The target is the translation repressor RelE, from Pseudomonadota.

Target sequence: MWRVVFDKKAEKQFNGLDAQVKKRIAKFIDERLIPSSDPRDLGKPLVGKSFGNHIRFRIGDYRLICDIQDQEITILVLRIGHRREIYRG

Starting minibinder sequence: QISRVLKRALKQLKKRLKKMPKKKRKKFEKMIKKYEKKMAKEKEKEKENRVVYDRELLRIIIAVYSV

Predicted structure:
């Protein structure tokens, strides 16, 4: 069972989403991420020097960027956003 | 006492409750208050910049935004 933790920035981004999107993301976390054996299987690694163990998850047009902390059995949610916006920084 | 970040997350849920019928609102108000009291009793403080979205909180979110 993975512990899911939101960074302050990701929590603010989550709160700005439409109700249906919030529901879809919460369901993905509860039903897919938390019970997974390895959450990396549900997403794709980000490519780049600054993205270390960062994994991208796709939920419709939205993306979660997370840091997978194996030693703490923790998924840290760093960014949440629409696919058109999340890569602009 | 609960963290500032968790307080903000719960405030957003309470804000959503205003969009639903009074009967349903009371049900979710009780759920949120029970969760808030539970988190206030836990001795481990969350870091100021982070909030745990455990399964109980996630299921409250799902239920609230399904109305």
């Amino acid at each position: 069972m993975w512990r899911v933790v939101f960074d302050k920035k990701a929590e603010k981004q989550f709160n700005g989403l439409d109700a249906q999107v919030k529901k879809r993301i919460a369901k993905f976390i509860d039903e897919r991420l938390i019970p997974s054996s390895d959450p990396r299987d549900l997403g794709k690694p980000l490519v780049g020097k600054s993205f270390g163990n960062h994994i991208r998850f796709r939920i419709g047009d939205y993306r979660l960027i997370c840091d997978i902390q194996d030693q703490e059995i923790t998924i840290l949610v760093l960014r949440i956003g629409h696919r058109r916006e999340i890569y602009r920084g | 006492q609960i963290s500032r970040v968790l307080k903000r997350a719960l405030k957003q849920l309470k804000k959503r409750l205003k969009k639903m019928p009074k009967k349903k609102r009371k049900k979710f108000e009780k759920m949120i208050k029970k969760y808030e009291k539970k988190m206030a009793k836990e001795k481990e403080k969350e870091k100021e910049n982070r909030v745990v979205y455990d399964r109980e909180l996630l299921r409250i979110i799902i239920a609230v935004y399904s109305v």

Nothing here is measured: every structure and outcome is a computed prediction.

## Step 1: V51F/L58M

Problem: The binder's strand takes V51F, and its third helix takes L58M. How does the pair fare?

Solution: It scores far below the starting design, which remains the parent. Binder V51 makes a backbone hydrogen bond with target F6, while binder L58 rests against target A26, I29 and D30. The variant cannot be placed reliably on RelE, and we cannot divide the blame between the replacements.

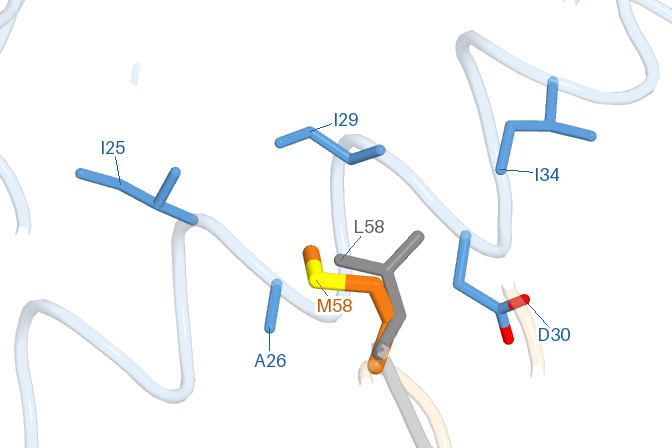
L58M beside target A26, I29 and D30, with the old side chain in gray, the new one in orange and target residues in blue. In every panel, a dashed line is a polar contact in that particular model; the text counts only contacts that most of the models share.

## Step 2: L58Y

Problem: What happens when L58Y alone puts an aromatic ring in the third helix?

Solution: It is predicted to diminish binding greatly. Leucine's fit against target A26, I29 and D30 gives way to an uncertain binding mode. Tyrosine is probably too bulky and rigid for this space beside the target helix.

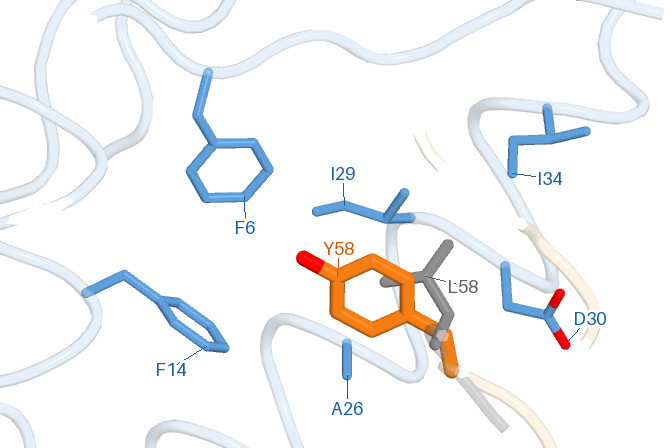
L58Y among target F6, F14, A26, I29, D30 and I34.

## Step 3: V51M

Problem: V51M gives the binder's strand a longer, unbranched side chain. Better or poorer?

Solution: This is a much poorer predicted binder, with no dependable position on the target. Valine favors an extended backbone, so its compact, branched shape may support the strand's pairing with target F6 in a way methionine does not.

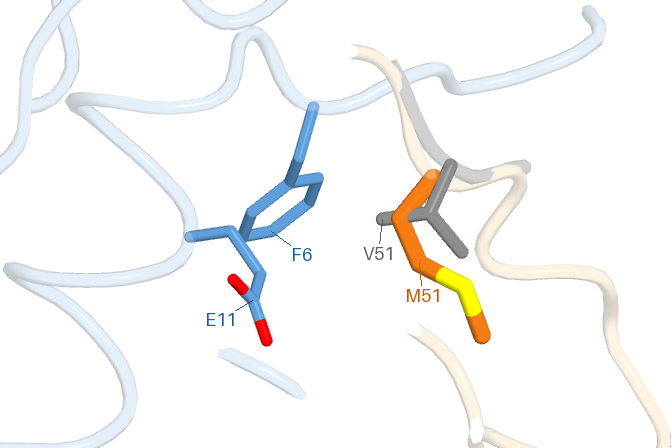
V51M next to target F6 and E11.

## Step 4: S66Y

Problem: Near the end of the third helix, S66Y swaps a small side chain for a large one. What do you expect?

Solution: The variant underperforms badly in silico. Serine only grazes target K23, yet with tyrosine no convincing complex emerges. Crowding is possible, but so slight a contact does not explain the result.

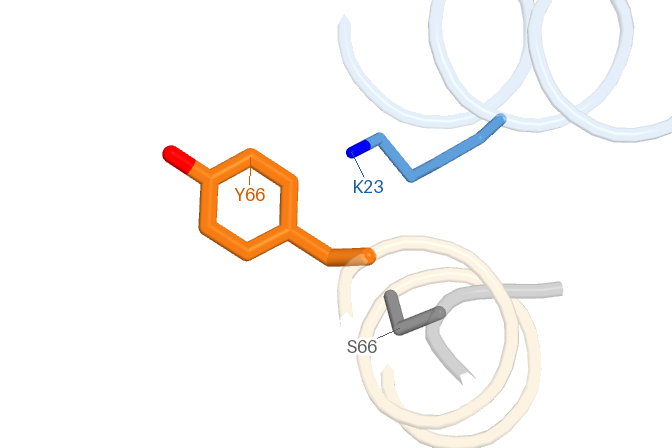
S66Y near target K23.

## Step 5: Y53F

Problem: Y53F removes a hydroxyl from the loop after the binder's strand. Does it matter?

Solution: Yes, it outperforms the parent in silico, and Y53F is carried forward. Like tyrosine, phenylalanine bonds through its backbone to target V4 and lies against target F6, E11 and F14. This largely nonpolar patch plausibly prefers a ring with no hydroxyl to bury. The binder's first helix also gains packing, with R8 against target E11 and K12, and A9 against target E11.

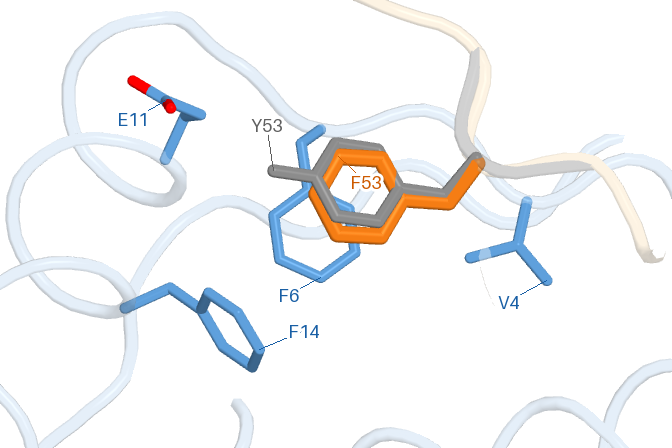
Y53F with target V4, F6, E11 and F14.

## Step 6: N49E

Problem: Suppose N49E adds a negative charge just before the binder's strand. Which way does the prediction move?

Solution: The design scores far below the new parent. Glutamate keeps asparagine's backbone hydrogen bond and packing with target K8, and even adds a salt bridge to it, while binder R8 loses its packing on target K12. These changes hardly explain so large a drop, but they show that an extra salt bridge guarantees nothing.

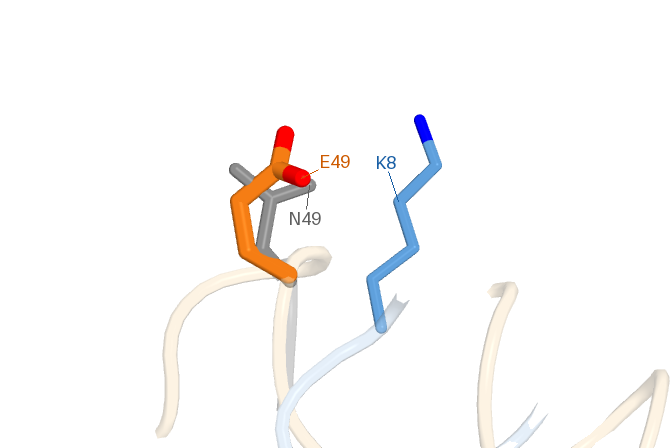
N49E alongside target K8.

## Step 7: F53W

Problem: F53W enlarges the ring in the binder's loop. How does tryptophan compare?

Solution: It makes a far poorer predicted binder. Contacts with target V4, F6 and F14 survive, but the one with E11 goes. Binder V5 also leaves target K8 and E11, and binder R8 loses its hydrogen bond to the target K8 backbone. New contacts from binder R50 to target D7 and binder V52 to target R3 do not compensate. The larger ring may nudge the first helix away.

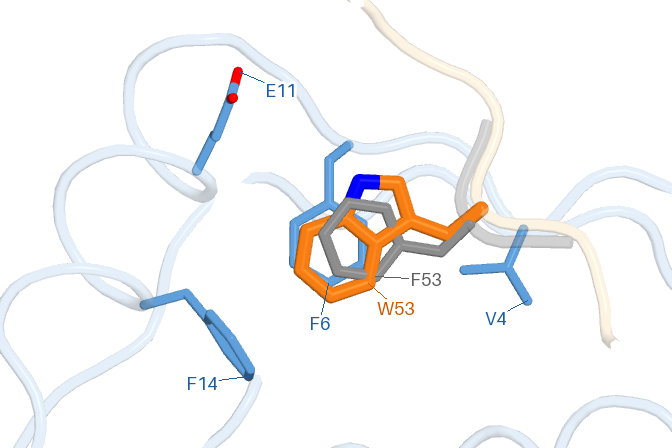
F53W amid target V4, F6, E11 and F14.

## Step 8: R55Q

Problem: What follows when R55Q removes a positive charge from the third helix?

Solution: The replacement is predicted to diminish binding sharply. Arginine holds target D30 by a salt bridge and a hydrogen bond to its backbone, and leans on target I34. With glutamine the binder's placement becomes unreliable, presumably because a shorter, neutral side chain cannot reproduce that grip.

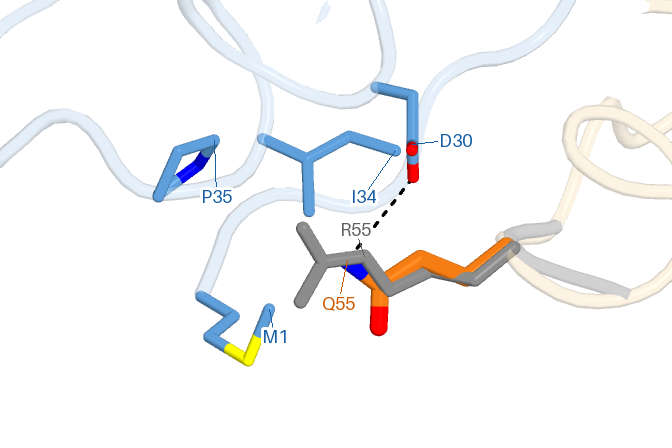
R55Q near target M1, D30, I34 and P35.

## Step 9: V51L/R59K

Problem: V51L/R59K keeps a strand residue hydrophobic and a third-helix residue positive. Where does it land?

Solution: It scores far below the parent. Binder V51 pairs with target F6 and touches target E11, and binder R59 forms a salt bridge with target D30; the variant has no trustworthy arrangement to compare. Step 3 makes the loss of valine a suspect, but neither replacement is tested alone.

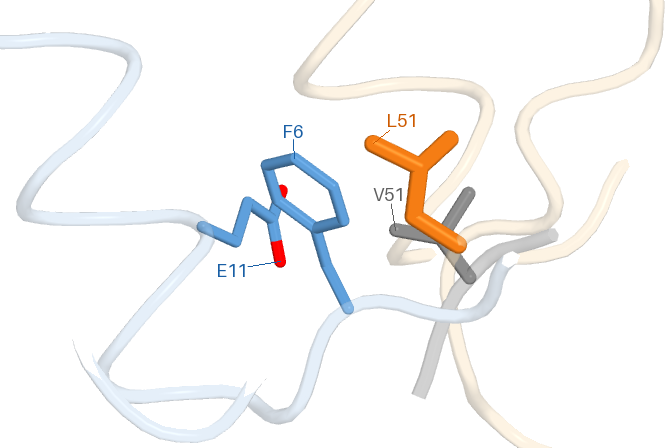
V51L beside target F6 and E11.

## Step 10: F53H

Problem: F53H offers the loop a smaller, more polar ring. What is the effect?

Solution: Histidine underperforms heavily in silico, leaving the complex poorly defined. Phenylalanine nestles against target F6 and F14, and burying histidine's ring nitrogens there is likely to be costly.

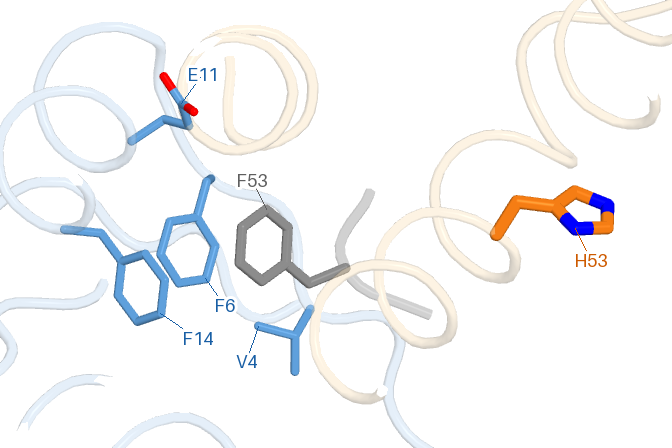
F53H overlaid on the parent's pose, with target V4, F6, E11 and F14.

## Step 11: F53I

Problem: And if F53I makes the same residue aliphatic?

Solution: The result is a poorer predicted binder, though less severely so than with histidine. Isoleucine keeps the backbone bond to target V4 and packs against target V4 and F6, but no longer reaches E11 or F14. Binder R8 also slips off target K12. Hydrophobicity seems to preserve the docking, while a phenyl ring fills the site better.

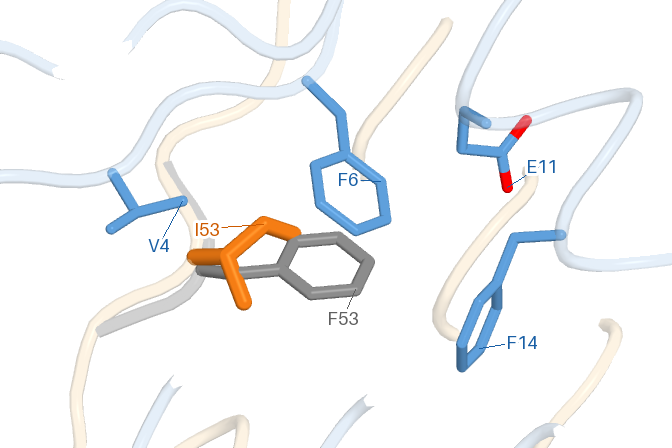
F53I shown with target V4, F6, E11 and F14.

## Step 12: R8V

Problem: In the first helix, R8V trades a long, charged side chain for a short, nonpolar one. Gain or loss?

Solution: The trade is predicted to diminish binding. Arginine forms a salt bridge with target E11, lies along target E11 and K12, and bonds to the target K8 backbone. Valine merely brushes target E11 and N15, and binder A9 and F53 lose their packing on E11. Arginine's reach and charge appear to help seat this helix.

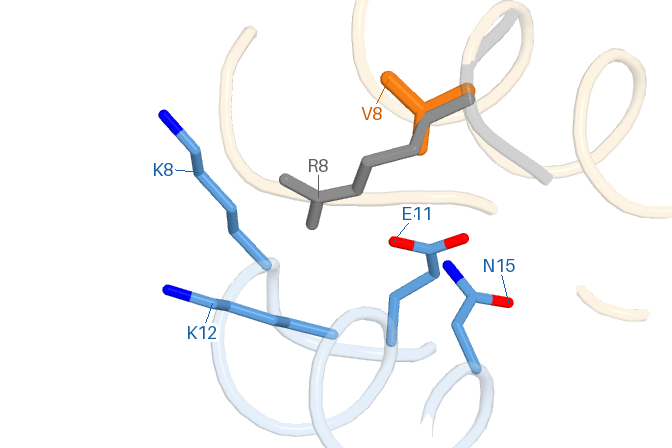
R8V opposite target K8, E11, K12 and N15.

## Step 13: A9V/K37E

Problem: A9V adds bulk to the first helix, and K37E reverses a charge in the second. What do they do together?

Solution: They are predicted to boost binding, and both join Y53F in the parent. Valine still packs against target E11, though without alanine's backbone hydrogen bond to it. Binder residue 37 has no lasting target contact in either form. Binder R55 gains packing on target M1, while binder R8 loses its bond to target K8 and binder F53 its contact with target E11. Valine may fit more snugly, or glutamate may ease repulsion within this lysine-rich binder; neither can be credited alone.

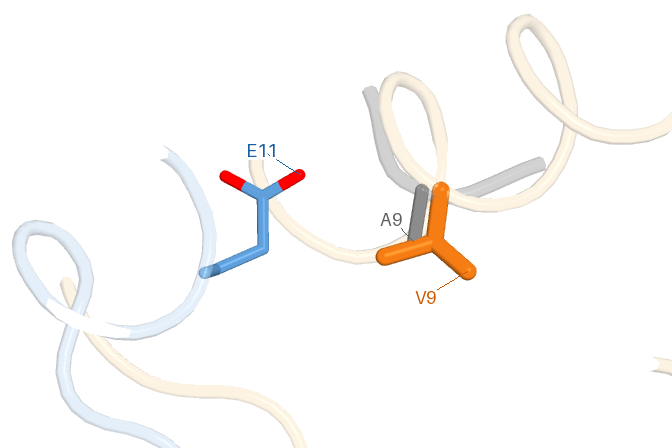
A9V next to target E11.

## Step 14: I2L/R50Y

Problem: How does the parent respond to I2L near its N-terminus together with R50Y in its strand?

Solution: The variant scores below the parent. Binder residue 2 makes no persistent target contact either way. Binder R50 spans target V5 and L76, whereas tyrosine retains only V5, and binder N49 stops packing against target K8. Looser contact along the strand is a plausible cause, although R50Y is not isolated.

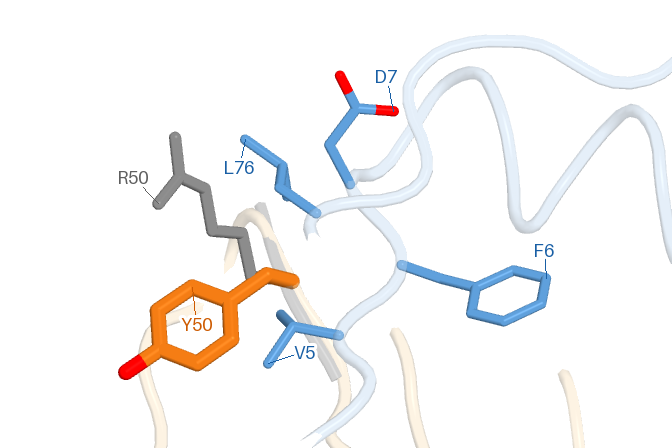
R50Y with target V5, F6, D7 and L76.

## Step 15: I2L/R16H

Problem: Now I2L comes with R16H, in the first helix. What would you predict?

Solution: This pair underperforms in silico. Binder residue 2 still has no regular partner, and residue 16 only skims target A19, whether arginine or histidine. The contacts do not explain the decline. I2L is shared with step 14, but is never tried by itself.

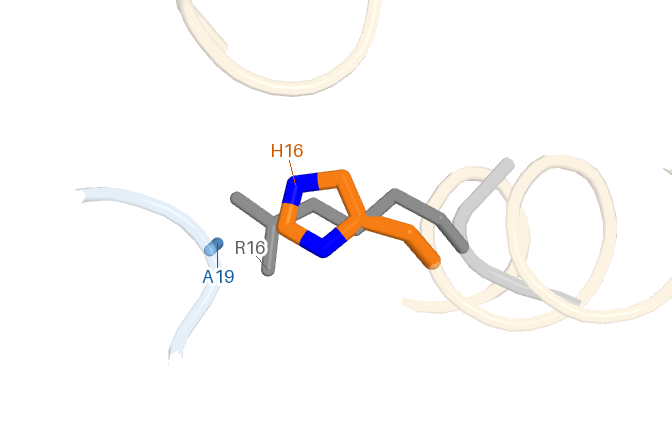
R16H near target A19.

## Step 16: Q12E

Problem: Q12E turns an amide in the first helix into an acid. Does the charge count?

Solution: The variant scores about level with the parent and is not kept. Glutamine and glutamate both rest against target N15, suggesting that their shared shape matters more here than charge.

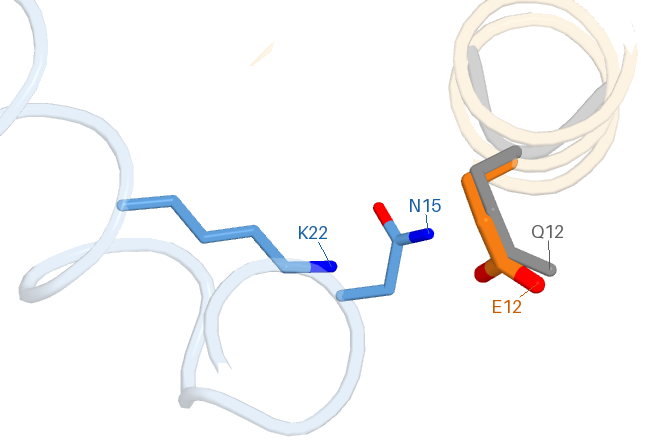
Q12E beside target N15 and K22.

## Step 17: Q12E/K34D

Problem: What if Q12E is combined with K34D, a charge reversal in the second helix?

Solution: Predicted binding is essentially unchanged, so the parent stays. Binder residue 12 still meets target N15, and residue 34 has no stable target contact before or after. Binder R55 loses its packing on target M1 at no evident cost. Simply making the binder less positive does not seem to be enough for a gain.

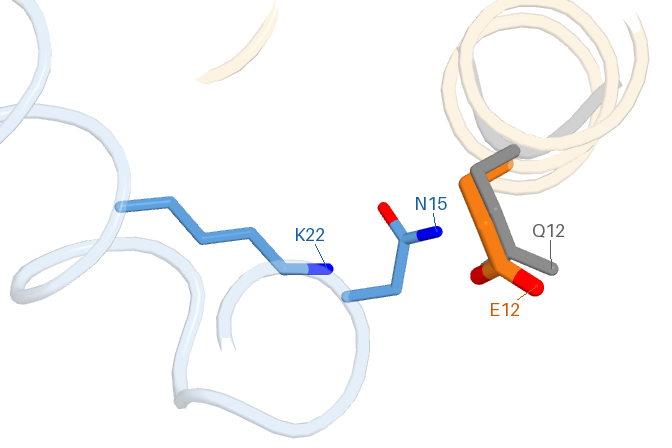
Q12E in the Q12E/K34D variant, with target N15 and K22.

## Step 18: R55K/Y65R

Problem: R55K/Y65R alters both ends of the third helix. How does it compare with the parent?

Solution: It is a far poorer predicted binder, with no reliable docking. In the parent, R55 grips target D30 and touches target M1 and I34, while Y65 lies against target A19 and K22 and hydrogen-bonds to K22. Lysine may lack arginine's bonding geometry, and a new arginine may be repelled by target K22 and K23. Either replacement, or both, could be responsible.

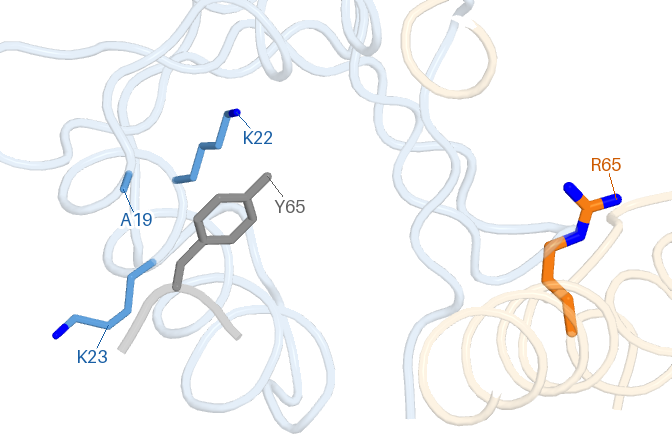
Y65R superimposed on the parent's pose, with target A19, K22 and K23.

## What RelE wants from a binder

The best design is the parent from step 13, A9V/K37E/Y53F. It scores far above the starting design, and its interface is predicted with confidence.

Final sequence: QISRVLKRVLKQLKKRLKKMPKKKRKKFEKMIKKYEEKMAKEKEKEKENRVVFDRELLRIIIAVYSV

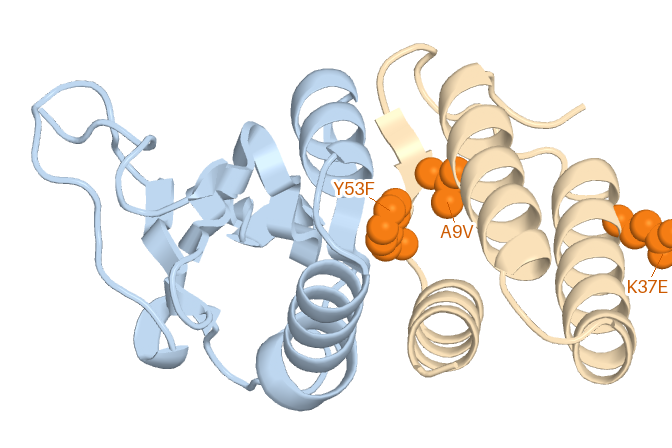
The final complex, with the target in pale blue, the binder in pale orange and the side chains of A9V/K37E/Y53F as orange spheres.

The predictions favor a binder that pairs with the target's strand, using the backbones of N49, V51 and F53 to bond to target K8, F6 and V4. Along this stretch of the binder, they prefer asparagine to glutamate at 49 and compact, branched valine at 51, with R50 lying across target V5 and L76. Position 53 is best served by a plain phenyl ring against target F6 and F14: tyrosine and isoleucine do less well, and tryptophan and histidine far less.

In the third helix, the favored design sets nonpolar L58, I61 and I62 around target A26, with R55 and R59 forming salt bridges to target D30 and Y65 covering target A19 and K22. In the first helix, long, positive R8 engages target E11, flanked by small, hydrophobic V5 and V9, although the benefit of A9V cannot be separated from that of K37E. Binder position 12 accepts either glutamine or glutamate.

The predictions argue against longer side chains at binder position 51, tyrosine at 58 or 66, and giving up arginine at 8 or 55.